How does a small protein hold on to a surface that is oily in one place and polar in the next? The site on this alpha/beta hydrolase from Terasakiella pusilla combines a largely hydrophobic helical stretch with charged side chains and loops. A partner must bury the hydrophobic parts while replacing any hydrogen bonds to water that it disrupts.

Target sequence: MRRFLTIPLLTFFLSGCQSAAFLIANMGNDPDVYVLEKDIAFGPGAHQKLDLYRVTTAVQAKGTLVFFYGGSWTSGSKDDYGFVASRFAKAGYNVVIPDYVKYPESRYPAFVEDAALATAWVSQQAGLLSGLVHLMGHSAGAHIGAMLVSDERYLKAVGLTPSFYQSFVGLAGPYDFVPKAERYKKIFGPPSRYPLMQASTFIDGSEPAMLLLYGAKDTLVAPSNVEKLSRAIKQKGGAVEVKQYDGLGHMTLVGALSESVPIKSTVAEDALAFMTKS

The starting design is a helical minibinder of 93 residues: MSKKERKKLKKKLKKLIKKMEKLVKELKKLYKKNGGDWSPVERLFYFFVMPPMMKFLENNSDDFDDDELDDIIEKLKEMLELVEFFIEYKKKK

Modelled complex:
């Protein structure tokens, strides 16, 4: 079997497992609590689209959550994460899930620049600003979210500041690591640029309050990422909380937000409590 | 990447494949007990696709380039977690 037949076949096999998991995660969504507006452009690029889940169960939402999904900066789609939106819409939050450009089409920092553009779009929607705006991300999306609020230059480039977000909730984020995998060296390199993708570099204590969540069974993102970022925030007098979940790993941490997967955890409740008190 | 780093990744790949094979055997046991509840997509990917894929990966690991090897290992770690979760989901039923 030659390489160009091997790689497509392998991609097909791996994609099937992920598709089944997302189908299950989305089976418990409650579309009665929101109206979904898909594929709203926040920029001129084909990938610069977002989905808006607007809460319908109250005249005024509690606030707005902007969620960035993971996928190693190379994959992922807003279309798979309705289960996140459904969970927080039931709690009274509008939810915005942007797409962002992927490697190899672009490299760091293009992903964070897309996040800033999506934030600018949110800032222009009066209906989304009746309450506070919160930021959440998983894995690569948590890295994007952390960089967005830690390096003020991204939001300033769109006429905003990190204080636009009341809080940040990160799920299993690779906040401060040294790229070792060949793909990550290409995304973030050369090595002289690595400090620019490490959120700890930019911490000055003025960032939105952060809740950093991770699973003890996570074999993809080391706990040192949370340890380094939280230490930097504390050293600068910022607000950070950290929680480890002993029974969860990298994927089950975000899967715990689904109402159709049988994961016993407090992940959603902990995130909501943090957002409410922030 | 170095030859040393590549050798470590190949060892990790073999460990992940063996772990997946164990989980596939557990899935077969669950299917025999209540397989009528499984969707065609679930059955196709977990039983007819994954065992040939695992054997292919084991037999061809020397042919992957550095990017492919890193990518496959990450995807297998994600898939292992999802398969473990799927097993727990099916045990609930």
């Amino acid at each position: 079997m030659r390489r160009f037949l091997t790689i497509p076949l392998l991609t097909f096999f791996l994609s099937g497992c992920q598709s089944a998991a997302f189908l299950i995660a989305n089976m418990g969504n409650d579309p009665d609590v929101y109206v979904l507006e898909k594929d709203i452009a926040f920029g001129p690029g084909a990938h610069q689209k977002l989905d808006l889940y607007r809460v319908t169960t109250a005249v005024q939402a509690k606030g707005t959550l902007v969620f960035f999904y993971g996928g190693s900066w190379t994959s992922g789609s807003k279309d798979d994460y309705g289960f996140v939106a459904s969970r927080f819409a039931k709690a009274g939050y509008n939810v915005v899930i942007p797409d962002y450009v992927k490697y190899p089409e672009s490299r760091y920092p293009a992903f964070v620049e897309d996040a800033a553009l999506a934030t600018a779009w949110v800032s222009q929607q009066a209906g989304l600003l009746s309450g506070l705006v919160h930021l959440m991300g998983h894995s690569a999306g948590a890295h994007i979210g952390a960089m967005l609020v830690s390096d003020e230059r991204y939001l300033k480039a769109v006429g905003l500041t990190p204080s636009f977000y009341q809080s940040f909730v990160g799920l299993a984020g690779p906040y401060d690591f040294v790229p070792k995998a060949e793909r990550y060296k290409k995304i973030f390199g050369p090595p002289s640029r690595y400090p620019l993708m490490q959120a700890s570099t930019f911490i000055d204590g003025s960032e939105p309050a952060m809740l950093l969540l991770y699973g003890a069974k996570d074999t993809l993102v080391a706990p040192s990422n949370v340890e380094k970022l939280s230490r930097a925030i504390k050293q600068k007098g910022g607000a950070v909380e950290v929680k480890q979940y002993d029974g969860l790993g990298h994927m089950t941490l975000v899967g715990a937000l689904s109402e159709s997967v049988p994961i016993k955890s407090t992940v959603a409740e902990d995130a909501l409590a943090f957002m409410t008190k922030s | 990447m170095s030859k040393k780093e590549r050798k470590k990744l190949k060892k990790k790949l073999k460990k992940l494949i063996k772990k997946m094979e164990k989980l596939v055997k557990e899935l077969k046991k669950l299917y025999k007990k209540n397989g009528g509840d499984w969707s065609p997509v679930e059955r196709l990917f977990y039983f007819f696709v994954m065992p040939p894929m695992m054997k292919f990966l084991e037999n061809n690991s020397d042919d992957f380039d550095d990017d492919e090897l890193d990518d496959i290992i990450e995807k297998l770690k994600e898939m292992l977690e999802l398969v473990e979760f799927f097993i727990e989901y099916k045990k609930k039923k």

All structures and outcomes here are computed predictions, and none has been confirmed by experiment. Every swap is in the binder, and each mutant is compared with the parent sequence, meaning the best design so far.

Q: What does E81T, in the binder's fourth helix, do?

A: Predicted affinity falls. Binder E81 hydrogen-bonds to the backbone of target H250, M251 and T252, and to the T252 side chain. The shorter, uncharged threonine only rests against target L220 and M251, and the binder shifts position. Losing those bonds is the likely cost, and E81 stays.

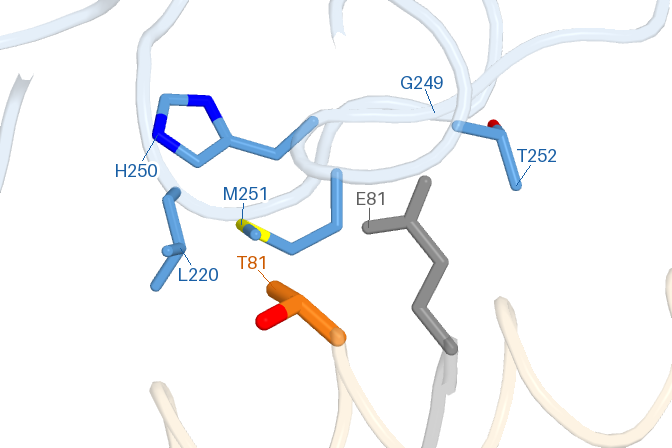
E81T beside target L220 and G249 to T252, with the old side chain gray, the new one orange and target residues blue. Dashes in these pictures mark polar contacts in a single prediction; the description keeps to bonds found in a majority of the models.

Q: How does V49P, in the loop after the second helix, fare?

A: It comes out ahead in the prediction. Valine hardly reaches target F13, whereas proline lies against it, and binder V41, L44 and F48 gain hydrophobic contacts nearby. Proline's ring restricts the backbone and may settle this segment against the target helix. The mutant becomes the parent sequence.

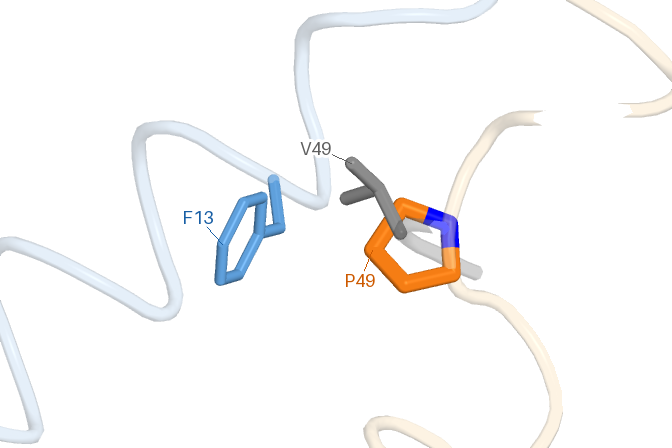
V49P beside target F13.

Q: What happens with V41F, E74D and E81V together?

A: The mutant scores far below the parent sequence and is discarded. No reliable binding arrangement emerges, so there are no new contacts to read. In the parent, V41 touches target A20 and I24, E74 bonds to target S72, R183 and Y184, and E81 holds the loop around target H250. Valine's side chain cannot hydrogen-bond, but any of the swaps could contribute.

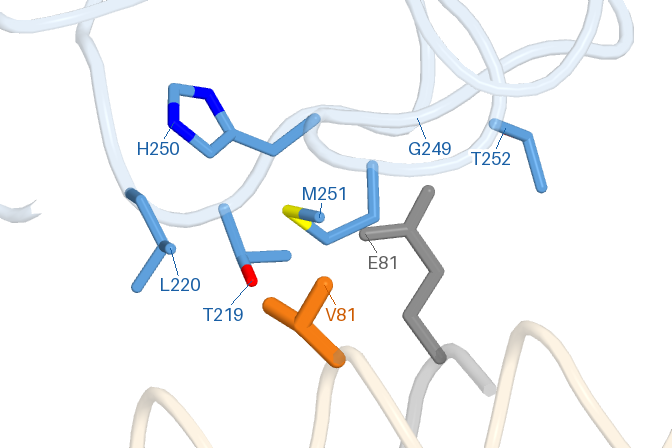
E81V with target T219, L220 and G249 to T252.

Q: And V41F combined with F48G and E81D?

A: The modelled interaction gets weaker. In a shifted pose, F41 meets target G16 and C17 instead of A20 and I24. Glycine gives up F48's contact with target F13 and G16, and D81 keeps backbone bonds to target H250 and M251 but loses T252. The blame cannot be divided, and none of the swaps is kept.

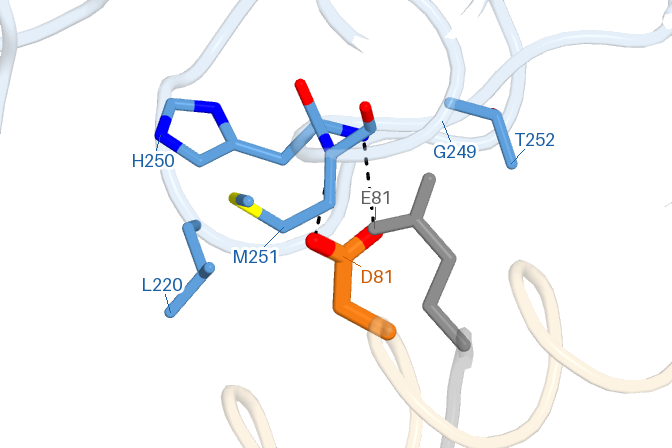
E81D with target L220 and G249 to T252.

Q: What about F48D alone, in the second helix?

A: The modelled interface deteriorates. Aspartate finds no lasting partner where phenylalanine covered target F13 and G16, and binder V41 and L44 lose contacts too. A small, charged group is probably a poor substitute for an aromatic ring on this oily surface, so F48 remains.

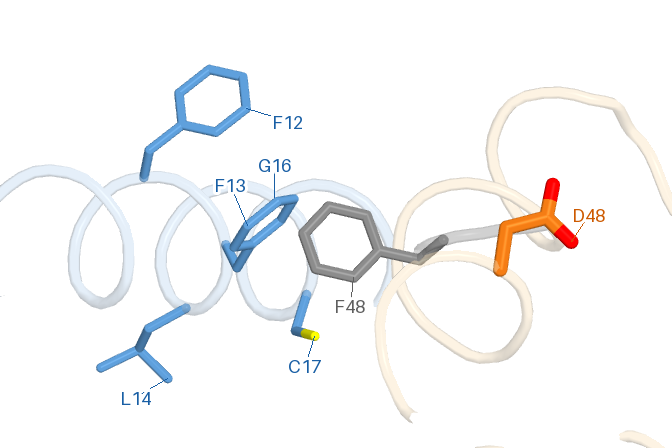
F48D near target F12, F13, L14, G16 and C17.

Q: Does M53I, in the third helix, change anything?

A: Predicted affinity holds about level. Methionine touches target L10, F13 and L14, while isoleucine touches only F13, and binder E81 picks up a backbone bond to target G249. The position seems to tolerate either hydrophobic shape. With no gain, the parent keeps M53.

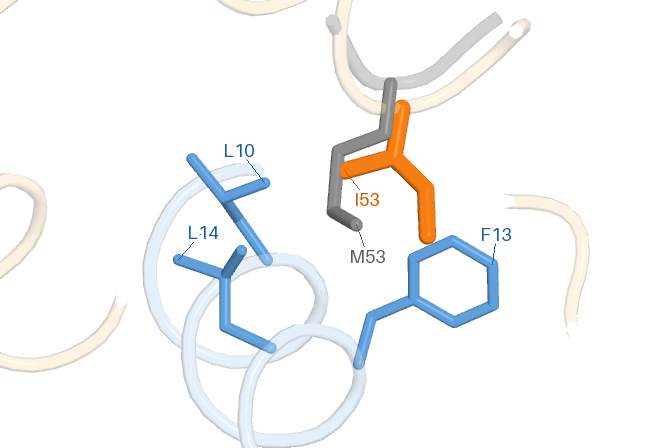
M53I beside target L10, F13 and L14.

Q: What follows from E74Q, in the fourth helix?

A: This mutant comes out behind in the prediction. Glutamine still lies against target L220 but loses the salt bridge to target R183 and the hydrogen bonds to S72 and Y184. Since the two side chains are nearly the same size, the negative charge appears to matter. E74 is retained.

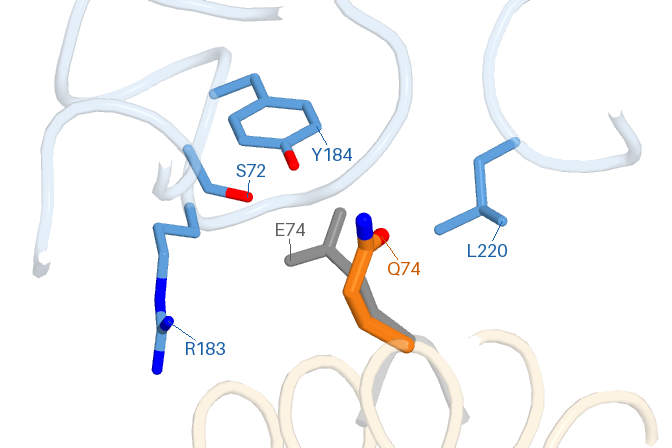
E74Q among target S72, R183, Y184 and L220.

Q: How about D70E, one helical turn earlier?

A: The prediction is essentially unchanged. Aspartate touches target A181 and bonds to the backbone of E182. The longer glutamate does the same and also reaches the backbone of target R183, yet the added bond brings no clear benefit. The parent sequence stays as it is.

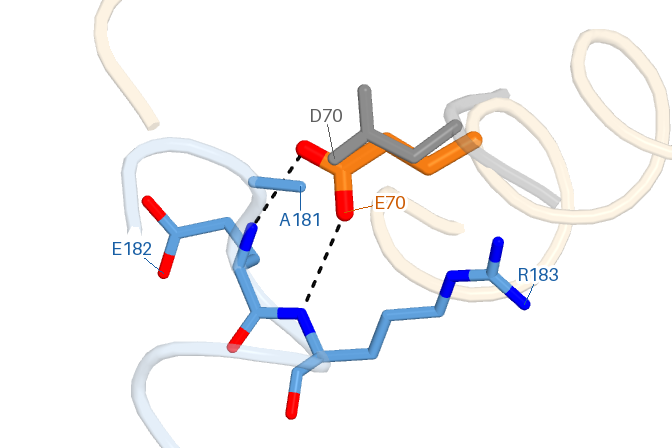
D70E beside target A181, E182 and R183.

Q: What do K75V, E81H and Y89M do as a set?

A: Predicted affinity falls sharply, and the set is dropped. The binder has no trustworthy placement. In the parent, K75 lies on target L14 near the like-charged R183, Y89 rests on target P262, and E81 supplies a carboxylate to the H250 loop. Histidine cannot mimic that group, though its share of the loss is unknown.

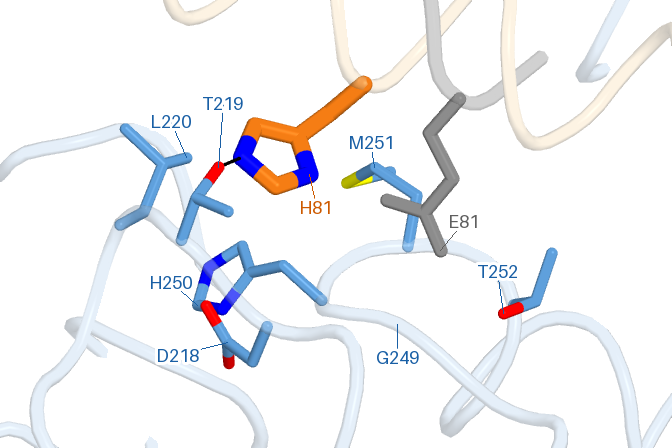
E81H with target D218 to L220 and G249 to T252.

Q: Where do P52M, F56L and D67E lead?

A: The modelled interface improves. M52 touches target F13, where proline had no stable contact. L56 keeps target L10 but gives up phenylalanine's contact with T6. E67 trades aspartate's bond to the target R183 backbone for a salt bridge to K186 and a hydrogen bond to Y103. Added hydrophobic cover and a longer acid are both plausible causes, and all three swaps enter the parent sequence.

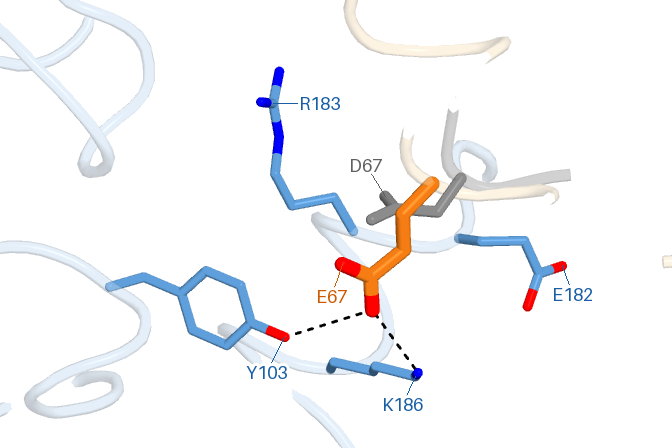
D67E among target Y103, E182, R183 and K186.

Q: What is the effect of D70E, K77E and E81D?

A: The mutant scores below the parent sequence and is set aside. E70 again reaches the target R183 backbone. E77 stays on target L220 but, lacking lysine's hydrogen-bond donor, loses the bond to the T219 backbone. D81 keeps most of glutamate's bonds but loses the one to target G249, along with packing against H250 and M251. The earlier neutral result for D70E points toward the other swaps without proving either responsible.

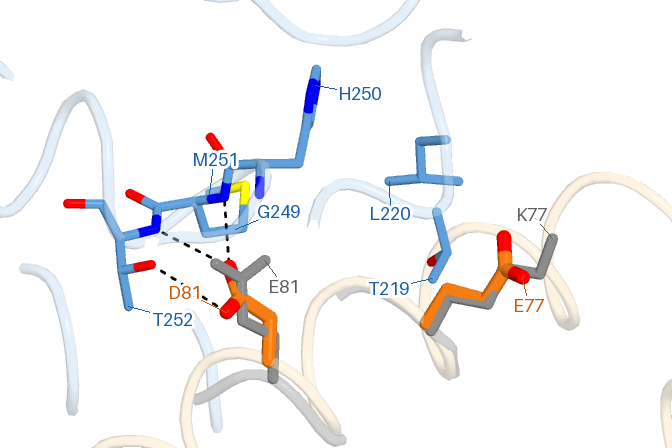
E81D and K77E beside target T219, L220 and G249 to T252.

Q: How does E78F, in the fourth helix, turn out?

A: Predicted binding weakens. Glutamate lies against target L220 and M251, whereas phenylalanine keeps M251 and exchanges L220 for Q18. Binder L44 also loses target A20. The ring may fit awkwardly despite its hydrophobic neighbours, although the contacts give no firm explanation. E78 stays.

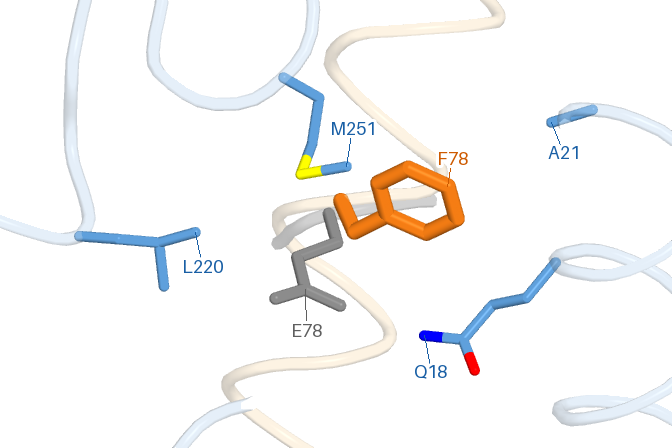
E78F among target Q18, A21, L220 and M251.

Q: What comes of F48H, E68D and E81L?

A: The modelled interaction gets much weaker, so none is carried forward. H48 fails to hold target F13 and G16, and D68 touches target I7 without E68's salt bridge to R3. L81 packs against target L220, H250 and M251 but cannot hydrogen-bond to them. The binder moves, perhaps because several separate footholds go at once.

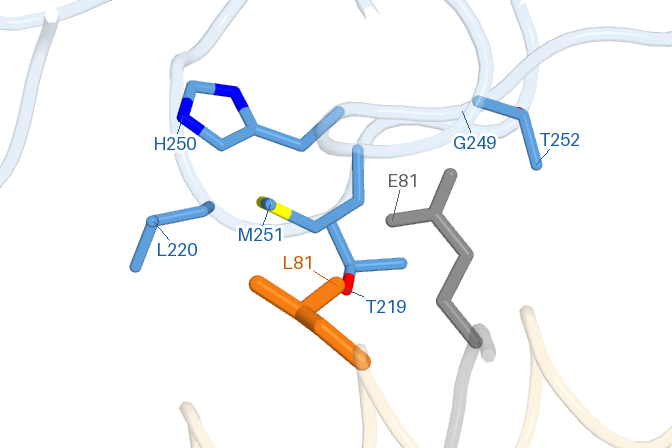
E81L with target T219, L220 and G249 to T252.

Q: What does E81D do by itself?

A: It comes out far behind in the prediction. Glutamate bonds along the target backbone from G249 to T252, while aspartate holds only M251. Binder K77 also loses its bond to target T219. The charge is the same and the side chain is one carbon shorter, which suggests that reach matters here. The parent keeps E81.

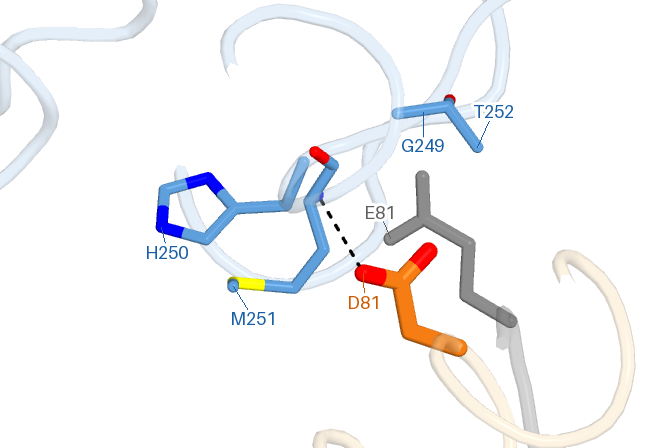
E81D beside target G249, H250, M251 and T252.

Q: How do F64R, E68Y and E78N fare together?

A: The modelled interface deteriorates badly, and the parent sequence stands. Phenylalanine, in the loop before the fourth helix, covers target I7 and L10, but arginine meets target F4 instead. Y68 touches target I7 and forfeits the salt bridge to R3, while N78 keeps target M251 and loses L220. Lost packing and lost charge pairing probably add up, though no swap is isolated.

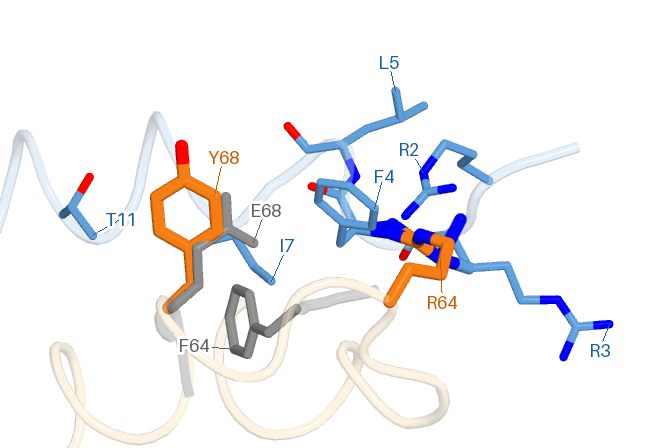
F64R and E68Y near target R2 to L5, I7 and T11, with the old binder laid onto the new pose.

Q: What results from G36K, N60Y and D70E?

A: Predicted affinity rises. Position 36 has no persistent target contact before or after, although lysine generally suits a helix better than glycine. Y60 replaces asparagine's hydrogen bond to target R2 with packing against R2 and T6. E70 adds its bond to the target R183 backbone, while binder E67 loses target Y103. D70E was neutral in an earlier parent, so tyrosine's broader surface is a reasonable but unproven explanation. All three swaps are carried forward.

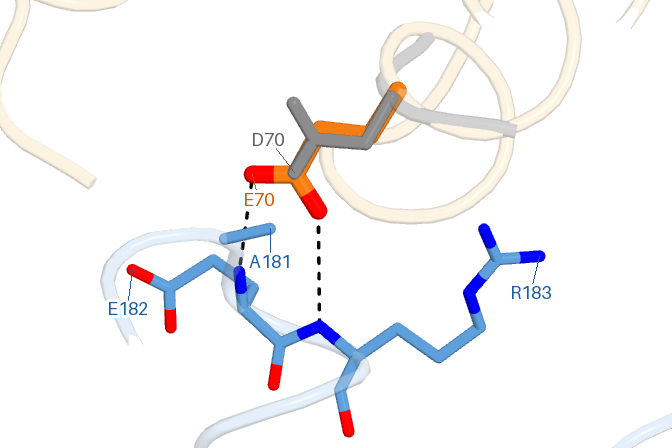
D70E beside target A181, E182 and R183.

Q: What happens with S2T, V41I and E81D?

A: The mutant scores below the parent sequence and is not kept. Binder position 2 has no regular target contact in either form. I41 retains target A20, L23 and I24 but loses M27. D81 preserves most of the loop hydrogen bonds, yet loses the one to target G249 and packs only against that residue. This fits a need for glutamate's length, though the other swaps may contribute.

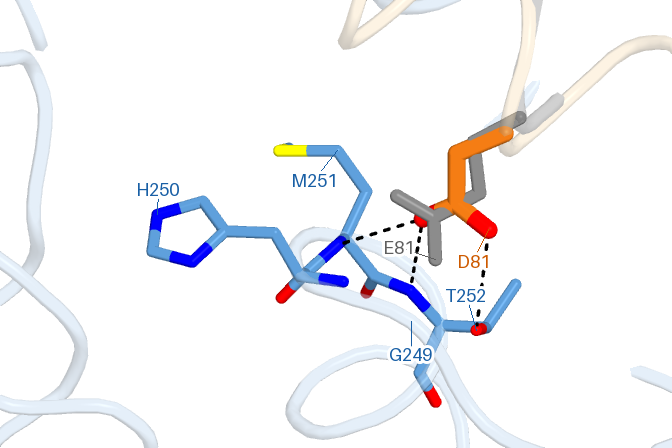
E81D beside target G249 to T252.

The best design overall carries G36K, V49P, P52M, F56L, N60Y, D67E and D70E. It comes out far ahead of the start in the prediction, and its modelled interface is confident.

Final sequence: MSKKERKKLKKKLKKLIKKMEKLVKELKKLYKKNGKDWSPVERLFYFFPMPMMMKLLENYSDDFDDEELEDIIEKLKEMLELVEFFIEYKKKK

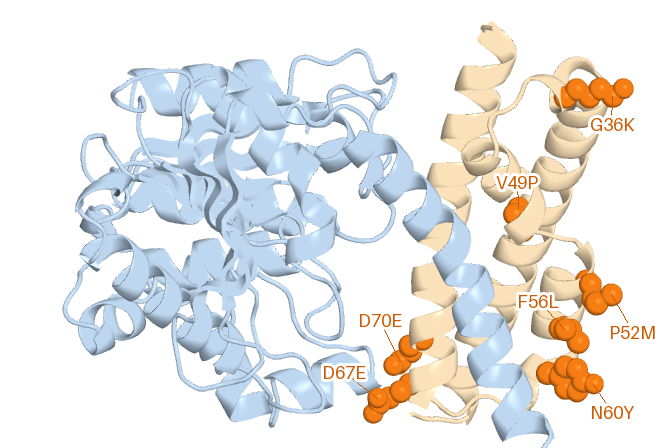
The whole final complex, with the target pale blue, the binder pale orange and side chains that differ from the start as orange spheres.

For this target, the predictions favor hydrophobic cover along the oily helix together with acids that reach the polar sites beside it. Binder V41, L44, F45, F48, M53, L56, L57 and F64 cover the stretch from target I7 to M27, and F85 and Y89 rest on the loop around target P262. Position 48 does best with phenylalanine among the residues tried, while position 53 also accepts isoleucine. Proline at 49 helps, possibly by shaping the loop, since its direct contact is not evident in the final model.

The clearest polar preferences are glutamate at binder position 81, facing the backbone of target G249 to T252, and glutamate at 74, facing target S72, R183 and Y184. Binder E67 and E68 pair with target K186 and R3, and K77 bonds to the T219 backbone, but these were varied only alongside other swaps. The predictions argue against shortening or replacing E81, neutralising E74, putting an acid at 48 or placing phenylalanine at 78.